A binder at this site on phosphopantetheine adenylyltransferase from Chloroflexota has to satisfy several kinds of chemistry at once. The target's helices present greasy methionine and valine side chains beside acidic groups, and a cluster of arginines lies nearby. The problem is to cover the nonpolar surface while giving charges of both signs suitable partners.

Target sequence: MTVAMYPGRFDPATNGHLDIVTRAAAVFDQVIVAVAASSSSLFTTEERTDLFREAVKHLDNVSVITFSGLTVDAARAHGANALVRGLRAVTDFHVEFDMALMNRKMAGDIESVFMMTAAEHLFISATRIRELAGFGRDVKDLVPLAVNEALLKKFADRH

Starting binder, a 93-residue miniprotein: GPGSPEDEIIRLALQIKATREFLKYLYEAYKIVQAYKKGKSKGSSLEDLKKKVRKRLKKMEKYAKEAKDLGQKEEVLDFMEGQMDYHREFIAQ

The two are predicted to dock like this:
Amino acid sequence: MTVAMYPGRFDPATNGHLDIVTRAAAVFDQVIVAVAASSSSLFTTEERTDLFREAVKHLDNVSVITFSGLTVDAARAHGANALVRGLRAVTDFHVEFDMALMNRKMAGDIESVFMMTAAEHLFISATRIRELAGFGRDVKDLVPLAVNEALLKKFADRH
Amino acid sequence: GPGSPEDEIIRLALQIKATREFLKYLYEAYKIVQAYKKGKSKGSSLEDLKKKVRKRLKKMEKYAKEAKDLGQKEEVLDFMEGQMDYHREFIAQ
Repeated sequence: MTVAMYPGRFDPATNGHLDIVTRAAAVFDQVIVAVAASSSSLFTTEERTDLFREAVKHLDNVSVITFSGLTVDAARAHGANALVRGLRAVTDFHVEFDMALMNRKMAGDIESVFMMTAAEHLFISATRIRELAGFGRDVKDLVPLAVNEALLKKFADRH
Repeated sequence: GPGSPEDEIIRLALQIKATREFLKYLYEAYKIVQAYKKGKSKGSSLEDLKKKVRKRLKKMEKYAKEAKDLGQKEEVLDFMEGQMDYHREFIAQ
């Protein structure tokens, strides 16, 4: 049984993140989305976890958890034998390779798996989404529906 | 000038170097913590081990800031922060 963990802050989850999760769900028996706990994010950890759960509820083999501490410890605690990372550009490869080697040094029984996002999602990042939404720009085509609604509420309260 | 191809190559090279320095000190700190957890650090007090980890953590913080200033992507910076928090918790016990 193959279990992959997809770790990240997901502040918020974007259609690029959904693309990676969907691709992983087609390859692995189970996929665990692991939302990193953080107090400095636009959305609370609970909000980010709940939004991701809503976005992937149509995928029968995907679950969403919260974690803190080392990514490899979270993977072991949940029986994951693979860590999934998304690649958006060739310039990401050097850093992702170095991080994967470090994770392997810390936990040799966990493989790192890289998945390339679809071309239409290459320019989507959570940072860009927060910027656009904060300026009042429409992001409905770049994020899941519930995420777009949550962004509208978050910035409506801030004027 | 700023934004030239040569400047971007240099910025990327420095960003990669900062990330690799971060990982170097991360692994050094990780080994100290793992030796403690496995009972293989006899002869060193917990306070001595905390000092050694704190020294590496300061290096990790320096290089995480350098990577951020050089435009490292959010996902890598989030990874770095999680690794630093793990070691901050060790020091705080």

All structures and outcomes here came from a prediction model rather than from measurement, and real binding may differ. Each candidate was made from the current lead, initially the starting binder, and compared with it.

## Candidate 1: K73->R + E74->W + F79->N

The binder's loop residue K73 formed salt bridges with target D92 and E96. On helix 3, E74 paired with target R9 and R130 and hydrogen-bonded to T127, while F79 rested on target M99. Replacing all three was predicted to be severely damaging. The model could not place the binder reliably, so the loss of E74's charge pairs was only a plausible cause.

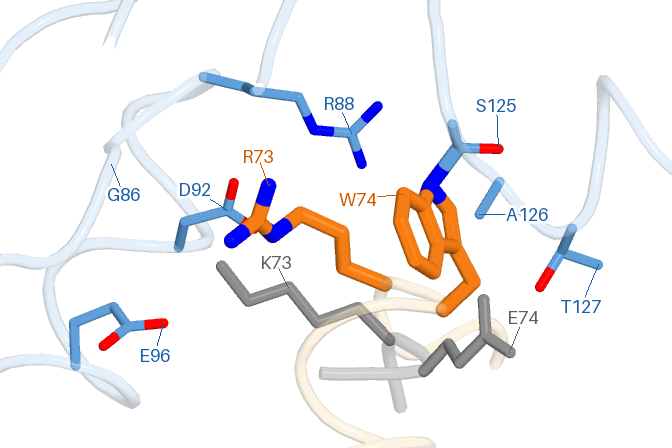
K73->R and E74->W are shown near target D92, E96 and T127, with old side chains in gray, new ones in orange and target residues in blue. Each close-up shows one of several predicted models, with close polar atoms joined by dashes; only those that persist from model to model count as bonds in the text.

## Candidate 2: Y30->E + E75->L

Y30, on binder helix 1, lay against target L70 and M106 and hydrogen-bonded to the M106 backbone. E75, on helix 3, paired with target R88. This combination was also predicted to be highly damaging, and no dependable complex emerged. Putting a charge beside nonpolar residues and a hydrocarbon beside an arginine may have mismatched both patches.

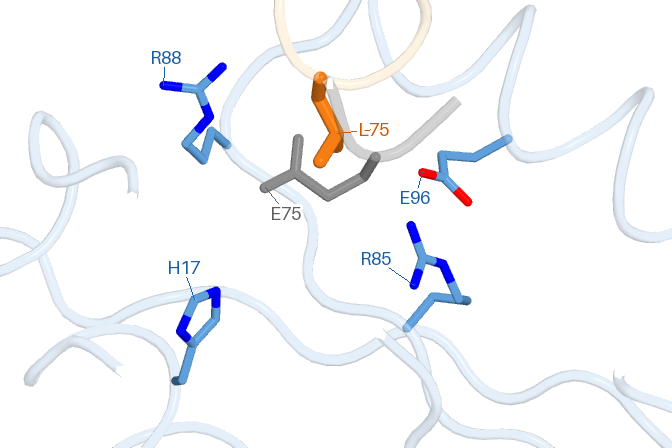
E75->L is shown with target H17, R85, R88 and E96.

## Candidate 3: E75->P

Here the binder's E75, the partner of target R88, changed alone. Proline was predicted to be damaging. It only grazed target R85, and the salt bridge was gone. That loss probably mattered, although proline also lacks a backbone NH and can disturb a helix.

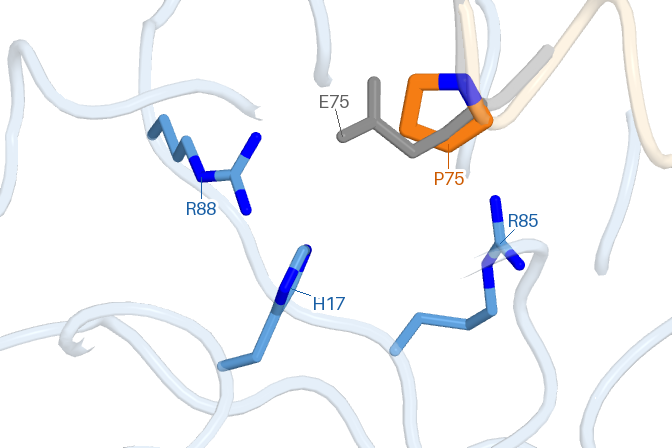
E75->P appears beside target H17, R85 and R88.

## Candidate 4: Q83->S

Q83, on binder helix 3, made only glancing contact with target L70, T71 and M106. Shortening it to serine was predicted to be strongly advantageous, and this candidate became the current lead.

S83 itself merely brushed target G69 and L70. Elsewhere, binder L26 gained packing against target M106, and binder Q72 lost its packing on target V95. A smaller side chain may have let the helices settle more comfortably, but the contacts did not explain so large a gain.

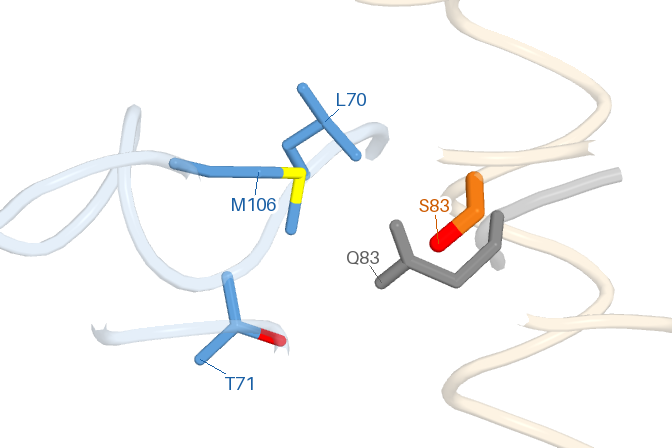
Q83->S is drawn with target L70, T71 and M106.

## Candidate 5: Y30->W + E74->W + S83->F

Large aromatics replaced the binder's Y30, which covered target L70 and M106, its E74, which paired with target R9 and R130, and its S83, at the edge of target G69 and L70. The set was predicted to be severely damaging. Without a trustworthy bound structure, crowding and lost salt bridges remained possibilities that could not be separated.

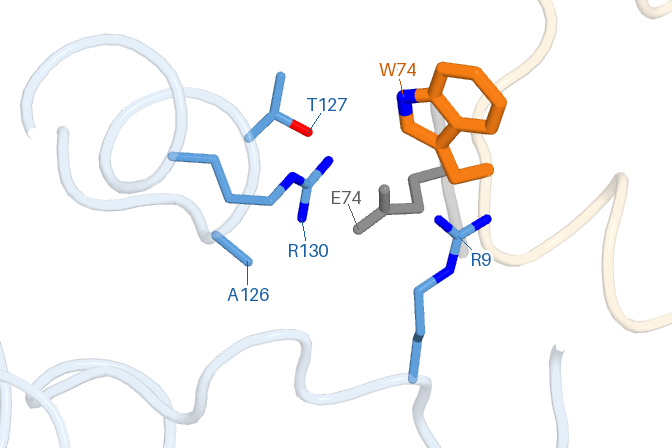
E74->W, with the variant laid onto the earlier design's pose, is shown near target R9, T127 and R130.

## Candidate 6: L12->H + F79->Y

In the current lead, L12 on helix 1 had no consistent target contact, and F79 lay against target M99. The pair of mutations was predicted to be advantageous, and both were carried forward.

Y79 kept the packing and reached target N103 with a hydrogen bond. H12 met target T91, and binder T19 gained contact with target V95, though binder L26 lost its packing on target M106. Tyrosine plausibly suited a spot where a methionine adjoins a polar amide, but either mutation could have supplied the gain.

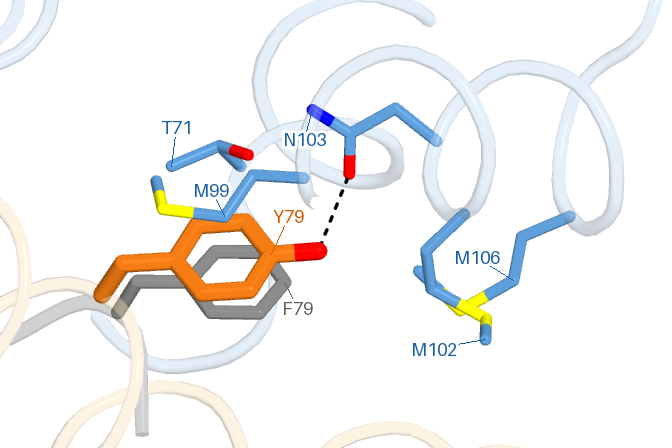
F79->Y is shown among target T71, M99, M102, N103 and M106.

## Candidate 7: H12->L + I16->R

On binder helix 1, H12 touched target T91 and I16 leaned on target H94. Changing both was predicted to be tolerated, leaving the current lead in place. R16 kept the H94 contact and added a salt bridge to target D98, while L12 scarcely reached T91 and binder T19 lost target V95. The gains and losses may have cancelled.

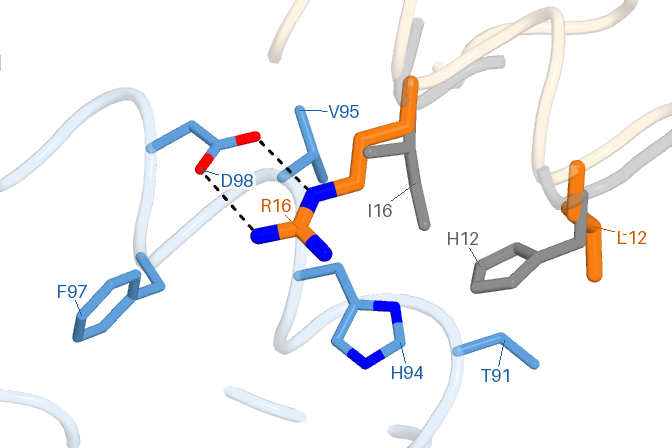
H12->L and I16->R appear with target T91, H94, V95 and D98.

## Candidate 8: Y30->H + Y86->K

Both binder tyrosines, Y30 on helix 1 and Y86 on helix 3, contacted target L70, and Y30 also engaged target M106. Their replacement was predicted to be damaging.

H30 still met M106 but lost L70 and the backbone hydrogen bond. K86 stayed against L70 and paired with target D73. That new salt bridge apparently could not offset the losses, which included the packing of binder H12 and T19.

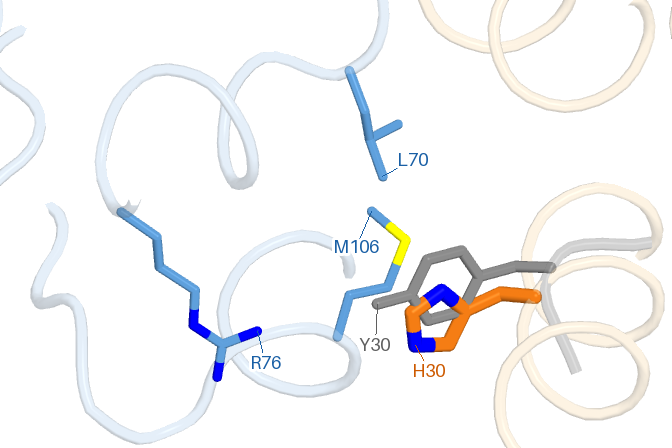
Y30->H is drawn beside target L70, R76 and M106.

## Candidate 9: H12->Y + T19->S + K73->R

The binder's H12 and T19 sat against target T91 and V95, respectively, and its K73 bridged to target D92 and E96. Together, the mutations were predicted to be advantageous, and all three entered the current lead.

Each new residue kept those partners, and binder R20 gained a hydrogen bond to target H94. Arginine's broad charged group may suit the two acids, although R73 also came close to the positive target R88. The contacts changed too little to assign credit to one mutation.

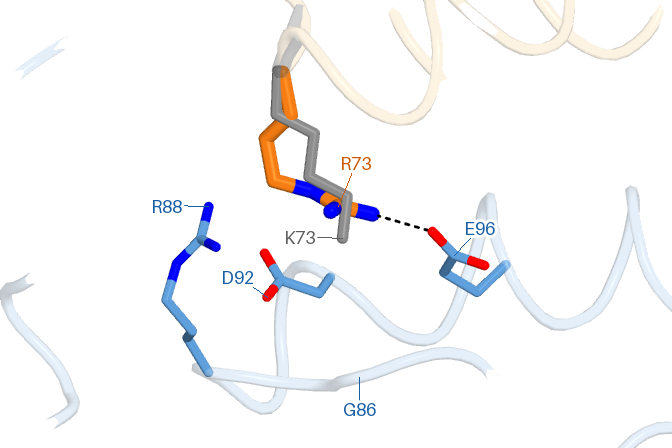
K73->R is shown with target G86, R88, D92 and E96.

## Candidate 10: L23->E + E74->W

L23, on binder helix 1, nestled against target D98, M99 and M102, while binder E74 engaged target R9, R130 and T127. The effect was predicted to be severely damaging.

E23 made a hydrogen bond to the target's M99 backbone but brought negative charge next to D98. W74 lay against R9 with no salt bridges. Repulsion at one position and lost attraction at the other probably both contributed.

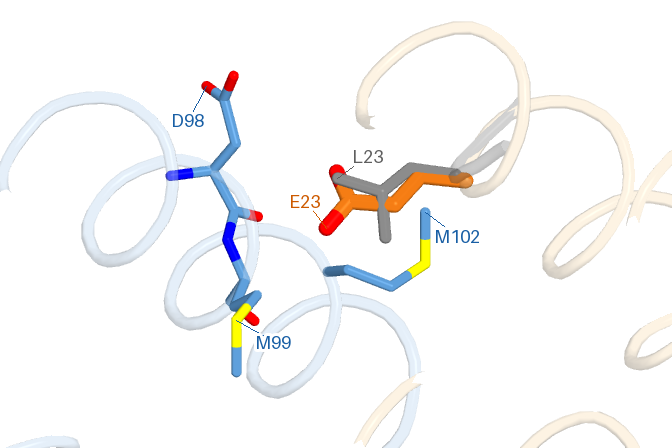
L23->E appears next to target D98, M99 and M102.

## Candidate 11: E74->S + D78->N + Y79->T

On binder helix 3, E74 and D78 both paired with target R9, E74 also reached target R130, and Y79 spanned target M99 and N103. This trio of mutations was predicted to be very damaging.

S74 only skimmed target T127, N78 traded its salt bridge for a hydrogen bond to R9, and T79 kept M99 but lost N103. Neutral groups were likely poor substitutes for acids beside the arginines, though removing the aromatic ring could also have hurt.

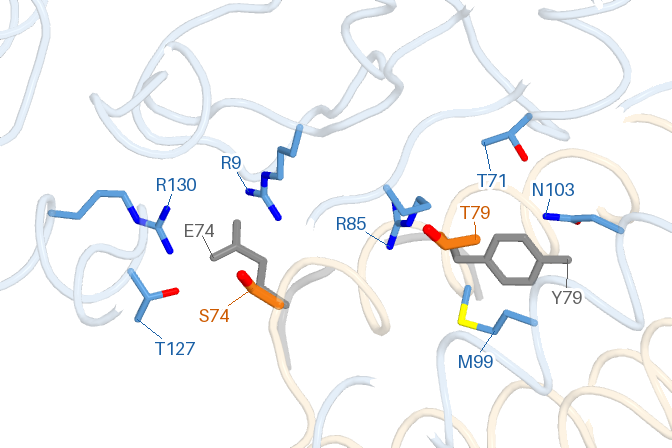
Y79->T and E74->S are shown with target R9, M99, N103, T127 and R130.

## Candidate 12: E75->D

Binder E75 now had a backbone hydrogen bond to target R85 as well as its salt bridge with R88. The shorter acid was predicted to be tolerated, and it was not kept. D75 paired with R85 instead and hydrogen-bonded to the target's R9 backbone, while several helix 1 contacts shifted. Unlike proline, aspartate preserved the charge, which probably let a neighboring arginine serve as its partner.

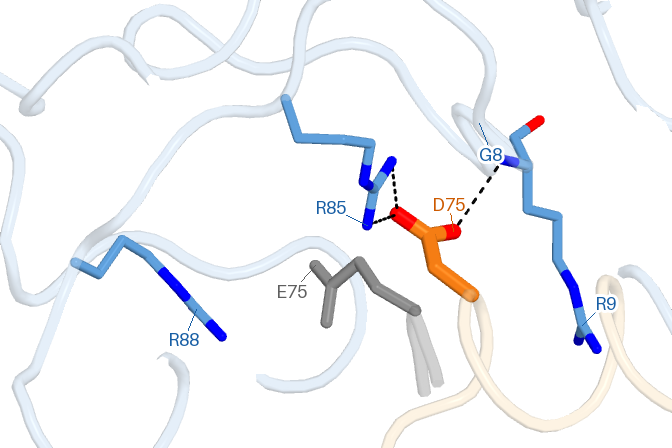
E75->D is drawn among target G8, R9, R85 and R88.

## Candidate 13: S19->V

S19, on binder helix 1, rested against target V95. Valine was predicted to be tolerated, with no clear change, so serine stayed. V19 touched the same residue, suggesting that this position accepts a small side chain whether polar or nonpolar.

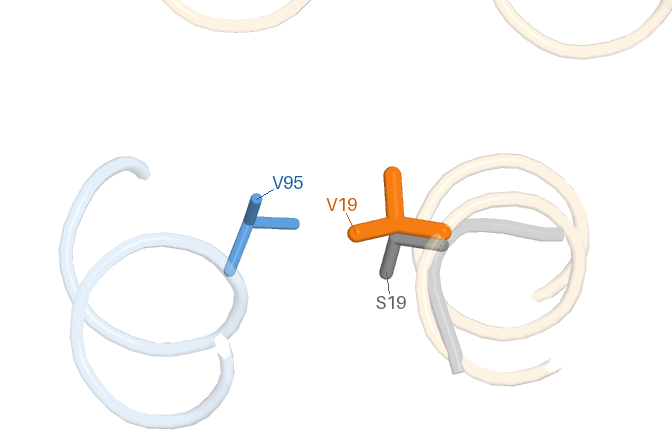
S19->V is shown beside target V95.

## Candidate 14: Q72->F + S83->V

The binder's loop residue Q72 had only slight contact with target V95, as its S83 did with target G69 and L70. Making both hydrophobic was predicted to be severely damaging.

F72 and V83 packed against V95 and L70, respectively. However, binder R20 lost its hydrogen bond to target H94, and binder L23 and E74 lost packing against target M99 and R9. The added bulk may have nudged the binder out of position, consistent with the earlier benefit of a small residue at 83.

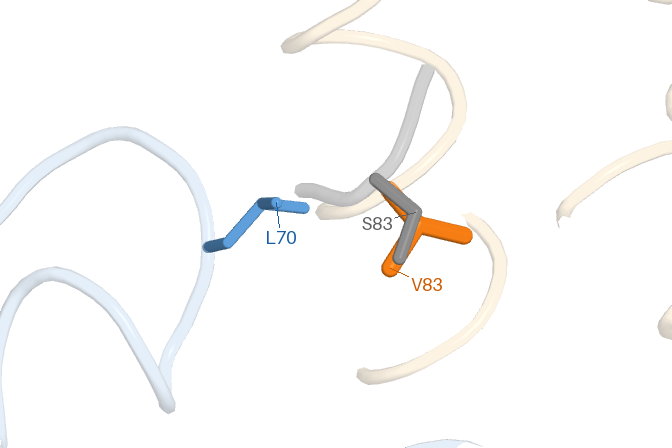
S83->V appears with target L70.

## Candidate 15: L23->Y + Q72->W + D78->Y

Binder L23 contacted target D98, M99 and M102, binder Q72 brushed target V95, and binder D78 paired with target R9. Aromatics at all three positions were predicted to be damaging.

Y23 kept leucine's partners, W72 lay on V95, and Y78 reached target P7, G8, A36 and F67. The salt bridge from position 78 vanished, as did the one between binder R73 and target E96. Extra packing seemingly did not repay the lost charge pairs.

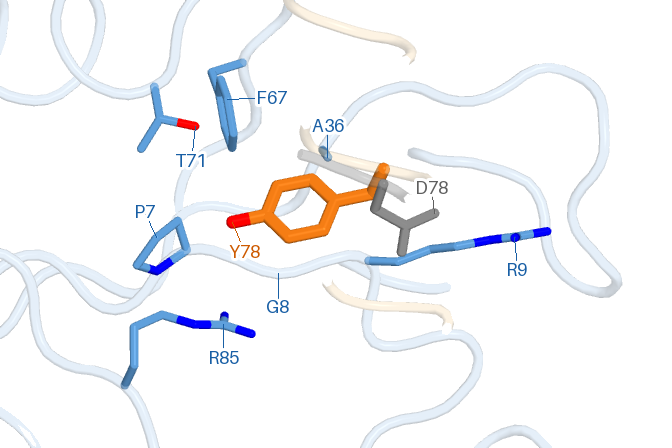
D78->Y is shown with target P7, G8, R9, A36 and F67.

## Candidate 16: R20->N + L26->D + E74->Q

On binder helix 1, R20 paired with target D98 and hydrogen-bonded to H94, while L26 sat at the fringe of target L70, M102 and M106. Binder E74 engaged target R9, R130 and T127. The combination was predicted to be highly damaging, and the model found no convincing way to dock it. Removing two salt-bridging residues and placing an acid near a greasy patch could each have contributed.

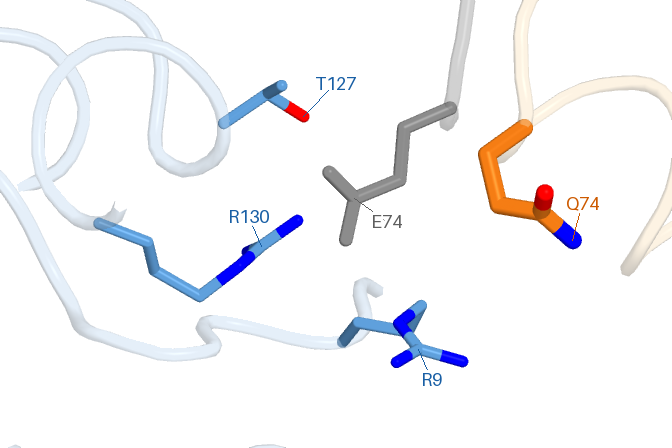
E74->Q is drawn near target R9, T127 and R130.

## The overall lead and its interface

Candidate 9 was the best design, carrying L12->Y + T19->S + K73->R + F79->Y + Q83->S. Relative to the start, this set was predicted to be strongly advantageous.

Final sequence: GPGSPEDEIIRYALQIKASREFLKYLYEAYKIVQAYKKGKSKGSSLEDLKKKVRKRLKKMEKYAKEAKDLGQREEVLDYMEGSMDYHREFIAQ

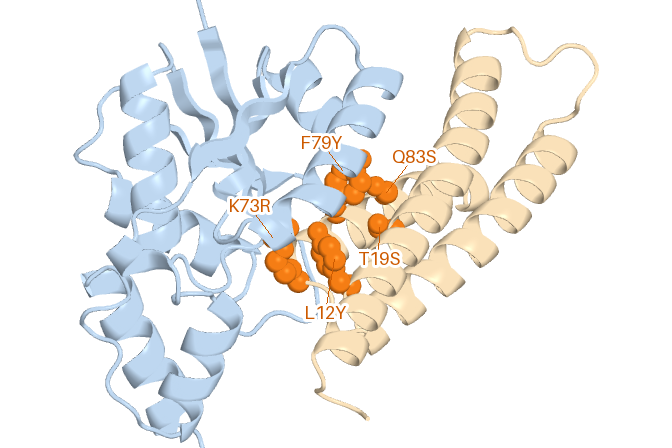
The whole final complex is shown with the target in pale blue, the binder in pale orange and side chains that differ from the start as orange spheres.

The predictions favor a binder that matches this site patch by patch. Acids at binder positions 74, 75 and 78 face the target's arginines, and basic residues at 20 and 73 face target D98, D92 and E96. Every candidate that replaced E74 was predicted to be severely damaging, although none changed it alone.

Binder L23, Y27, Y30, V76 and Y86 cover the nonpolar surface formed by target L70, V95, M99, M102 and M106, while binder Y12 and I16 extend the interface to target T91 and H94. Tyrosines at binder positions 30 and 79 combine packing with hydrogen bonds. Position 19 accepts serine or valine, and the clearest single preference is for a small serine at 83.

The predictions argue against bulk at 83, proline at 75, acids along the nonpolar face of helix 1, and giving up salt bridges for more hydrophobic contact.